# Side-chain substitutions in a minibinder against DNA-deoxyinosine glycosylase

The target is a bacterial DNA-deoxyinosine glycosylase.

Target sequence: MVKSFQPIITDYSKILILGSMPGEVSLAKHEYYGNPRNKFWRIFYSLMNMEYQVEYEKRYANLLECGWALWDVILSCERQGSLDINIKNAISNDFKELYRRFPGLKIIAFNGTKAYDIYRRQVGLDLKDDLVYHVLPSTSPANTMTFEMKLEKWRVLTQYRFSE

Starting binder sequence: NEKRILKIFQYFLKVIKRQPDREDKIKDLEIFLKVYKYITKKHGLEGNKKFQKVGKEARELLEKLQQ

In silico complex, binder last:
Amino acid sequence: MVKSFQPIITDYSKILILGSMPGEVSLAKHEYYGNPRNKFWRIFYSLMNMEYQVEYEKRYANLLECGWALWDVILSCERQGSLDINIKNAISNDFKELYRRFPGLKIIAFNGTKAYDIYRRQVGLDLKDDLVYHVLPSTSPANTMTFEMKLEKWRVLTQYRFSE
Amino acid sequence: NEKRILKIFQYFLKVIKRQPDREDKIKDLEIFLKVYKYITKKHGLEGNKKFQKVGKEARELLEKLQQ
């Protein structure tokens, strides 16, 4: 059995990024998107026009300062390796509780179709009426789309500007 | 804004305390302290008593969990 992380989120977060489940490298490091081959952090810094930070705690801080939040759809599951196709017996996180606690969330962006599929089936798209959903290409190294194509798709998130 | 930053750390610590798994608490506290140290130094908050209190609480909890 593998368990996902606690969310990175504050009362000021507006955009929630949801993966399906952390990969093995991320679990071992206890870091969101900790695999250096995962493109999430490079996409984030490119979209925000900020200098990439090697240290995780700086990336953590920068993400929150930009009004983003991180979580995963799955609380716990059975999986061999890091591939989403190997996920079995997934138990979803409690999104009803999350949305009650963080009513300022407006945008839900799924990092990959697996995250979206599980969320749609187990959580549903009707828990909070004012959410806007995006399904984005996975930043996982298993997704062979080029960095530039992923960045172009992820750029949709830059249309959202939130005053401080 | 130091009030906004303080709320971030207070919430983070509250979530960590509710974590049922001891090893997950330890890992989360280690991340907390790294982020806390970076942000408080970046914003000149190392001498702020409210931030010092939050940092002390986190360090004490980590020490208790490790023995």
């Amino acid at each position: 059995m593998v368990k996902s992380f606690q969310p990175i989120i504050t009362d000021y977060s507006k955009i929630l990024i949801l993966g399906s489940m952390p990969g093995e490298v991320s679990l071992a490091k206890h870091e969101y998107y900790g695999n250096p081959r995962n493109k999430f952090w490079r996409i984030f810094y490119s979209l925000m026009n900020m200098e990439y930070q090697v240290e995780y705690e700086k990336r953590y801080a920068n993400l929150l300062e930009c009004g983003w939040a991180l979580w995963d759809v799955i609380l716990s599951c059975e999986r061999q390796g890091s591939l989403d196709i190997n996920i079995k017996n997934a138990i979803s996180n409690d999104f009803k509780e999350l949305y009650r606690r963080f009513p300022g969330l407006k945008i839900i962006a799924f990092n990959g179709t697996k995250a979206y599929d599980i969320y749609r089936r187990q959580v549903g798209l009707d828990l909070k009426d004012d959410l806007v959903y995006h399904v984005l290409p996975s930043t996982s190294p298993a997704n062979t789309m080029t960095f530039e194509m992923k960045l172009e798709k992820w750029r949709v998130l830059t249309q959202y500007r939130f005053s401080e | 804004n130091e009030k906004r930053i303080l709320k971030i750390f207070q919430y983070f610590l509250k979530v960590i305390k509710r974590q049922p798994d001891r090893e997950d608490k330890i890992k989360d506290l280690e991340i907390f302290l790294k982020v806390y140290k970076y942000i408080t130094k970046k914003h000149g908050l190392e001498g702020n008593k409210k931030f010092q209190k939050v940092g002390k609480e986190a360090r004490e909890l980590l020490e208790k969990l490790q023995q």

All structures and binding effects described here are computed predictions that would take experiments to confirm.

## 1. D to Y at position 24

Substituting Y for D at position 24 is predicted to stabilize the complex greatly. On the binder's second helix, D24 only grazes target H30. Tyrosine rests against target K3 and H30 and forms a hydrogen bond with the K3 backbone, so it probably helps by combining a broad ring with a polar tip. This variant becomes the working design.

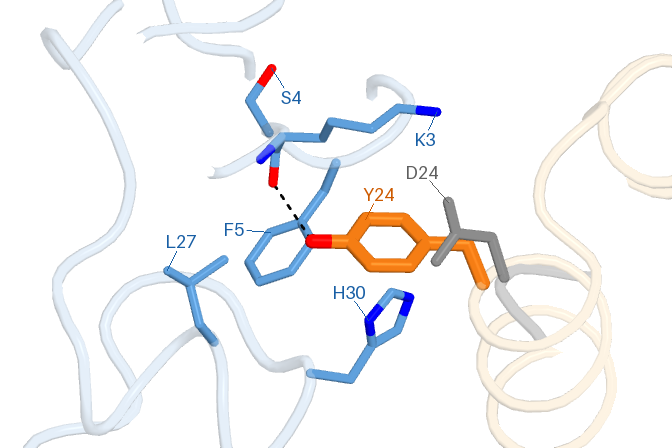
D to Y at position 24, with the old side chain gray, the new one orange, and target residues including K3 and H30 blue. In every panel, a dashed line is a polar contact in that particular model; some don't hold up in repeat predictions, and the text doesn't count them.

## 2. Y to F at position 24

With Y to F at position 24, predicted binding is weaker. The ring lies against target F5 and H30 but lacks the hydroxyl to bond with the target's K3 backbone. Binder F12 and I31 also lose contact with target Y60. An aromatic ring alone seems insufficient here, and Y24 stays.

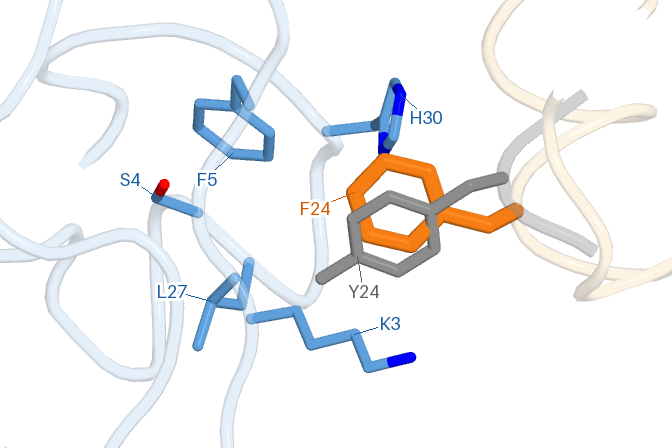
Y to F at position 24, beside target K3, F5 and H30.

## 3. Y to D at position 11

Changing Y to D at position 11 leaves predicted affinity about the same. This first-helix residue gives up target R101 and F102 to touch target T10 and hydrogen-bond to the backbone of target D11, whose negative charge is now close to its own. Binder K7 gains contacts with target D11 and Y12, and binder I8 with target L64. Gains and costs may cancel, and the working design keeps Y11.

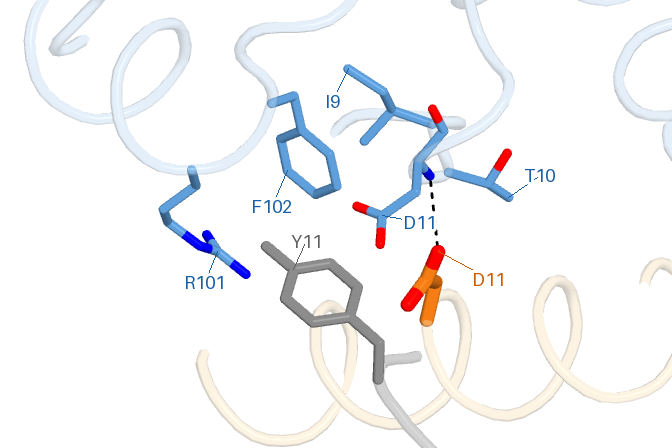
Y to D at position 11, with target T10, D11, R101 and F102.

## 4. D to S at position 28

Predicted affinity decreases sharply with D to S at position 28. Both residues hydrogen-bond from the second helix to target H30, so simply having that bond is not enough. Binder Y24 moves its backbone bond from target K3 to S4, and binder I31 loses target Y60. Aspartate's reach or charge may help keep this region aligned, and D28 is retained.

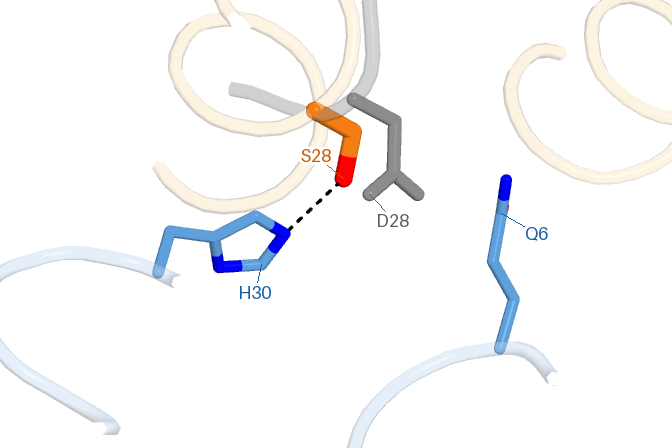
D to S at position 28, near target Q6 and H30.

## 5. Y to N at position 24

The variant with Y to N at position 24 has much weaker predicted binding. Asparagine only brushes target H30 and loses both the contact and the hydrogen bond with target K3. Like the original aspartate, it is polar but apparently too short to fill this site. The working design keeps tyrosine.

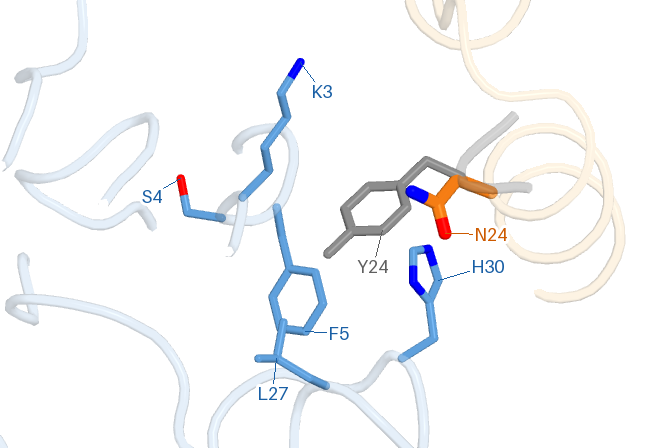
Y to N at position 24, shown with target K3 and H30.

## 6. F to V at position 12

Predicted affinity increases with F to V at position 12. The smaller side chain still meets target Y60, while contacts change along the first helix. Binder K7 and I8 gain target Y12, binder Y11 trades target R101 for T10, and binder V15 loses a contact with target Q6. Removing bulk may let the helix settle more favorably. V12 is carried forward alongside Y24.

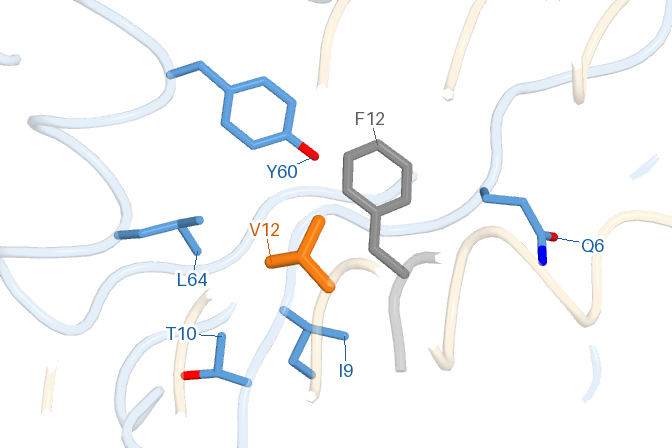
F to V at position 12, among target Q6, T10, Y60 and L64.

## 7. Y to D at position 11, with V12

Made alongside V12, Y to D at position 11 is predicted to stabilize the complex. Here the outgoing tyrosine touches target T10 and D11, hydrogen-bonding to the latter. Aspartate keeps the T10 contact and bonds to the backbone of target D11 despite their like charges, while binder K7 gains a salt bridge to that same target residue.

The substitution joins the working design. It made little difference in variant 3, perhaps because it then cost contacts with target R101 and F102 and brought no salt bridge. The value of a substitution can depend on its neighbors.

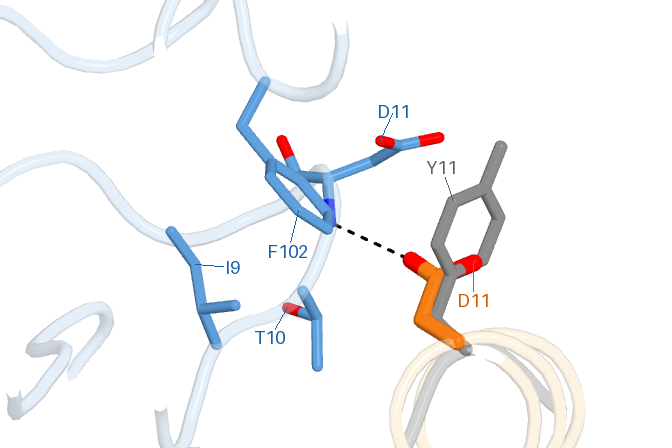
Y to D at position 11, beside target T10, D11 and F102.

## 8. I to H at position 8

Replacing I with H at position 8 is predicted to destabilize the complex severely. The first-helix isoleucine nestles against target T10, Y12 and L64. Histidine instead meets target I8, T10 and Y60, hydrogen-bonding to Y60 and the target's I9 backbone, and the binder shifts.

Binder K7 loses target Y12 and its salt bridge to target D11, ending up near the positive target R101. Binder D11 gains a salt bridge to R101, but the new bonds apparently cannot repay the disruption. Isoleucine stays.

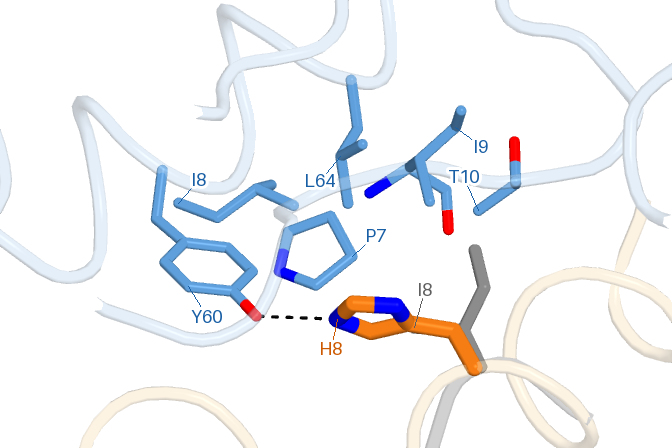
I to H at position 8, with the old binder laid onto the new pose near target I9, T10, Y60 and L64.

## 9. R to E at position 18

Predicted binding is essentially unchanged by R to E at position 18. From the first helix, arginine forms a salt bridge with target E97 but also lies against the like-charged target R101. Glutamate pairs with R101 instead. This mixed patch seems to offer a partner to either charge, and the working design keeps R18.

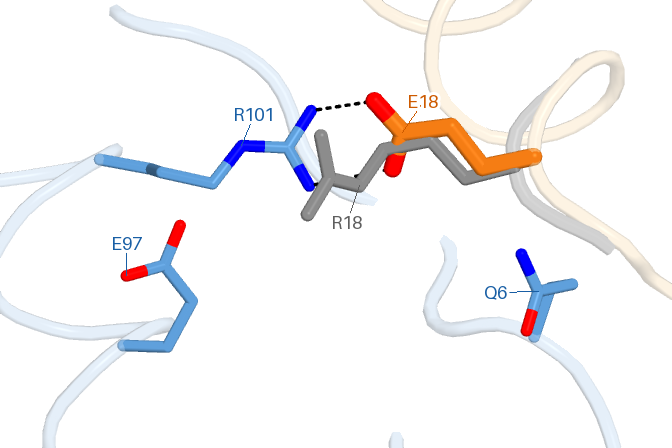
R to E at position 18, with target Q6, E97 and R101.

## 10. K to E at position 14

Changing K to E at position 14 has little effect on predicted affinity. The lysine, on the first helix, has no steady target partner, and glutamate only skims target R101. Opposite charges probably contribute little when they meet so loosely. The substitution is not kept.

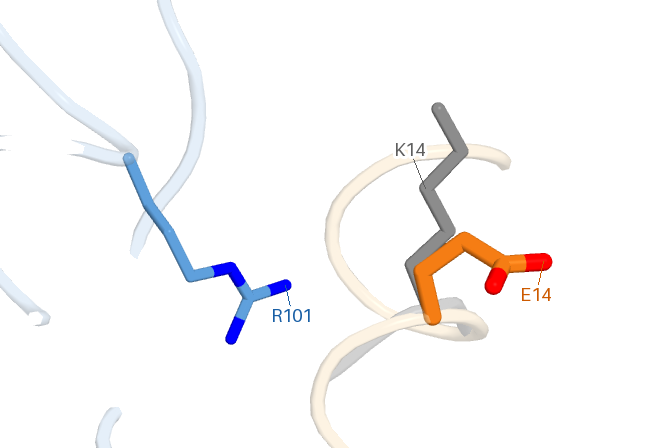
K to E at position 14, near target R101.

## 11. Y to E at position 38

Y to E at position 38 makes predicted binding weaker. The second-helix tyrosine covers target K58 and A61. Glutamate still touches K58, but loses A61 and brings a negative charge close to target E57. Lost ring packing and repulsion could both contribute, and Y38 remains.

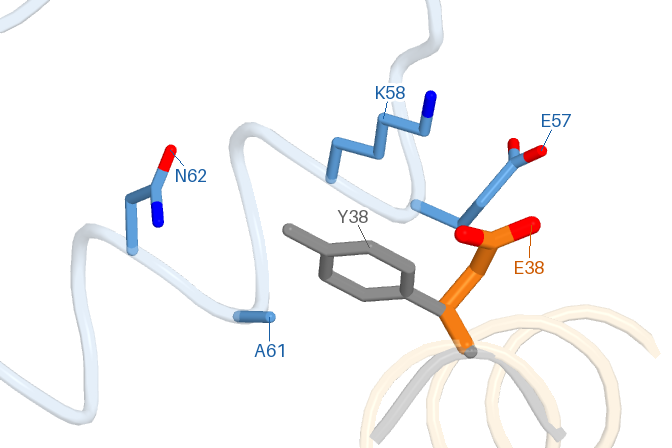
Y to E at position 38, beside target E57, K58 and A61.

## 12. D to T at position 28

With D to T at position 28, predicted affinity decreases steeply. Aspartate hydrogen-bonds to target H30, but the threonine variant cannot be placed reliably on the target, so its contacts offer no explanation. Together with the serine result, this suggests that a small hydroxyl side chain cannot stand in for the carboxylate. D28 stays.

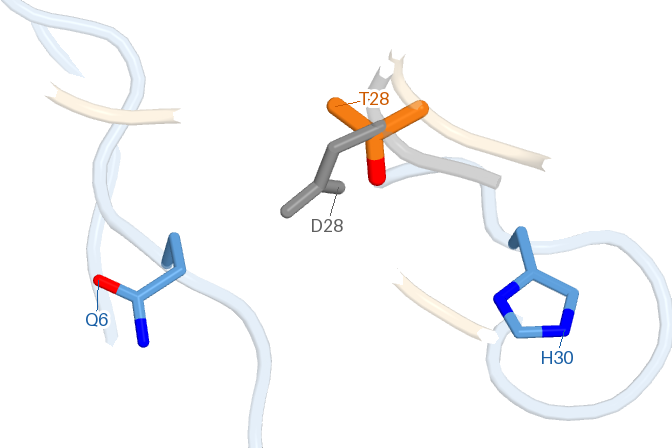
D to T at position 28, shown with target Q6 and H30.

## 13. D to T at position 11

Predicted affinity holds steady with D to T at position 11. Threonine keeps the contact with target T10, adds target F102, and hydrogen-bonds to target D11 without bringing like charges together. A negative charge therefore seems unnecessary at this binder position, where either small polar residue serves. The working design retains aspartate.

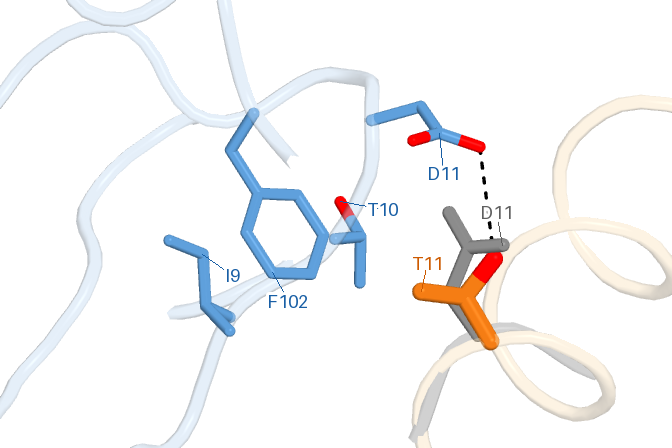
D to T at position 11, among target T10, D11 and F102.

## 14. R to V at position 18

The substitution of R to V at position 18 is predicted to leave the complex about as stable. Valine gives up the salt bridge to target E97 and makes only glancing contact with target Q6. It also removes a positive charge from beside target R101, which may offset the loss. R18 stays in place.

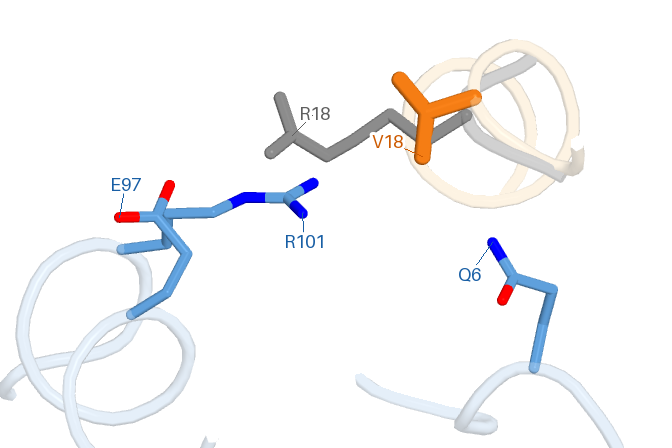
R to V at position 18, near target Q6, E97 and R101.

## 15. I to M at position 8

I to M at position 8 yields similar predicted binding. Methionine preserves the contacts with target T10, Y12 and L64 and extends to target E65, while binder K7 loses some contact with target D11. Set against histidine, this suggests that the site prefers a nonpolar side chain but allows some freedom of shape. Isoleucine is retained.

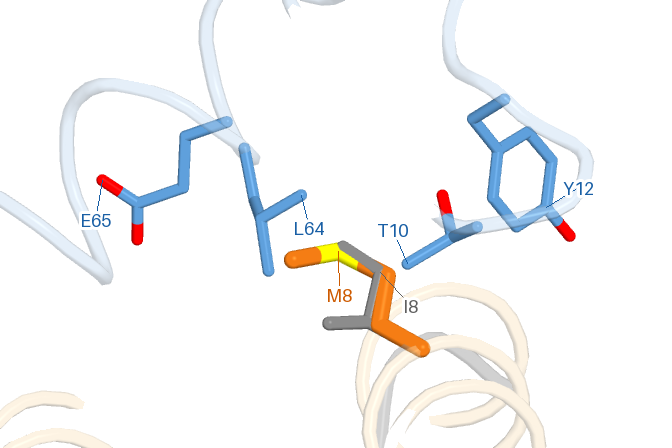
I to M at position 8, with target T10, Y12, L64 and E65.

## 16. G to A at position 55

Predicted affinity hardly moves with G to A at position 55. Neither residue makes a lasting target contact from this site on the third helix. Alanine generally suits helices better than glycine, but any benefit to folding does not show in predicted binding. The working design keeps G55.

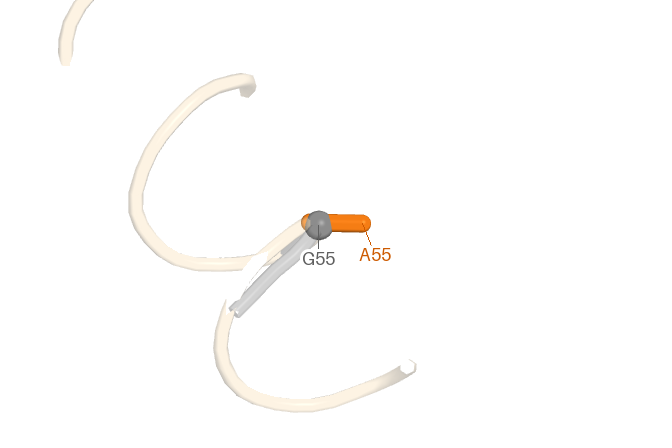
G to A at position 55, with no target residue close enough to be drawn.

## 17. K to H at position 34

Changing K to H at position 34 is predicted to destabilize the complex greatly. The second-helix lysine lies against target E57, where its positive charge is plausibly welcome. Histidine instead touches target L125, outside the usual site.

The salt bridges from binder R18 and K42 to target E97 and E65 disappear, as does the packing of binder Y24 against target K3. Such scattered losses suggest a disturbance of the whole interface, and K34 stays.

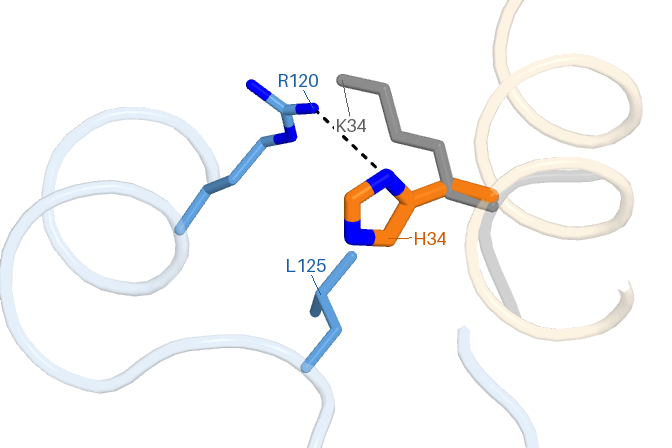
K to H at position 34, with the old binder laid onto the new pose near target R120 and L125.

## 18. R to K at position 18

With R to K at position 18, predicted binding is about as strong as before. Lysine remains against the like-charged target R101 and lacks the salt bridge to target E97. Since glutamate and valine are also tolerated, that bridge appears to contribute little. The working design is unchanged.

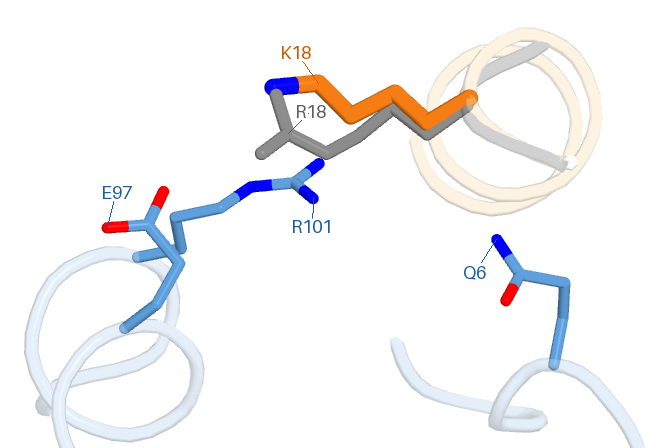
R to K at position 18, beside target Q6, E97 and R101.

## 19. K to L at position 27

K to L at position 27 makes no appreciable difference to predicted affinity. Both side chains lean on target H30 from the second helix, suggesting that this contact uses lysine's hydrocarbon stem more than its charge. K27 is kept.

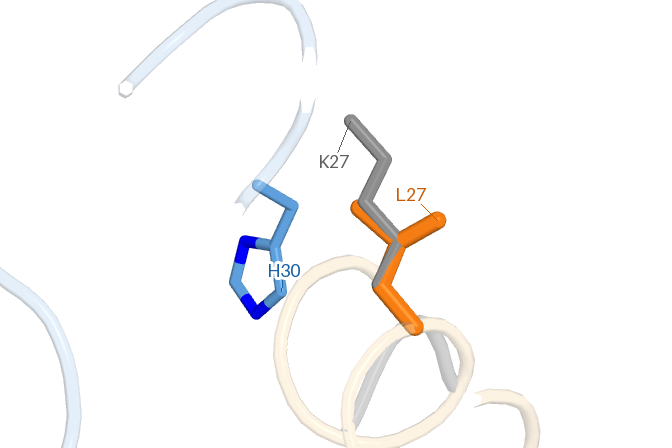
K to L at position 27, next to target H30.

## The resulting design

The best design overall is variant 7, which combines D to Y at position 24, F to V at position 12 and Y to D at position 11. Its predicted binding is much stronger than that of the starting binder, and its interface is modelled with confidence.

Final binder sequence: NEKRILKIFQDVLKVIKRQPDREYKIKDLEIFLKVYKYITKKHGLEGNKKFQKVGKEARELLEKLQQ

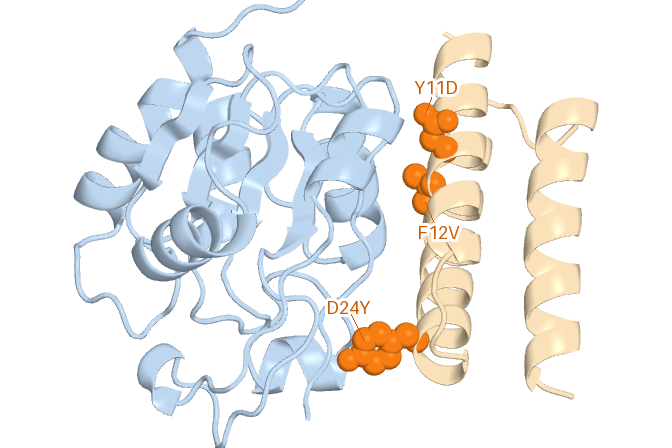
The whole final complex, with the target pale blue, the binder pale orange, and side chains that differ from the start as orange spheres.

## What this target wants from a binder

On the binder's second helix, the predictions favor tyrosine at position 24, to cover target H30 and bond to the target's K3 backbone, and aspartate at position 28, also facing H30. They favor lysine at position 34 beside target E57, and tyrosine at position 38 over target K58 and A61. Binder I31, V35 and I39 add nonpolar contacts around target Y60 and A61, and binder K42 pairs with target E65, though no variant tests these positions.

On the first helix, the predictions favor isoleucine or methionine at position 8 and the compact valine at position 12. With that valine present, a small polar residue suits position 11, and binder K7 can pair with target D11. Binder positions 14, 18, 27 and 55 tolerate the substitutions tried.

The predictions argue against histidine at position 8 or 34, short polar residues or phenylalanine at 24, serine or threonine at 28, and glutamate at 38. Throughout, a hydrogen bond or salt bridge is best judged together with what happens to the packing around it.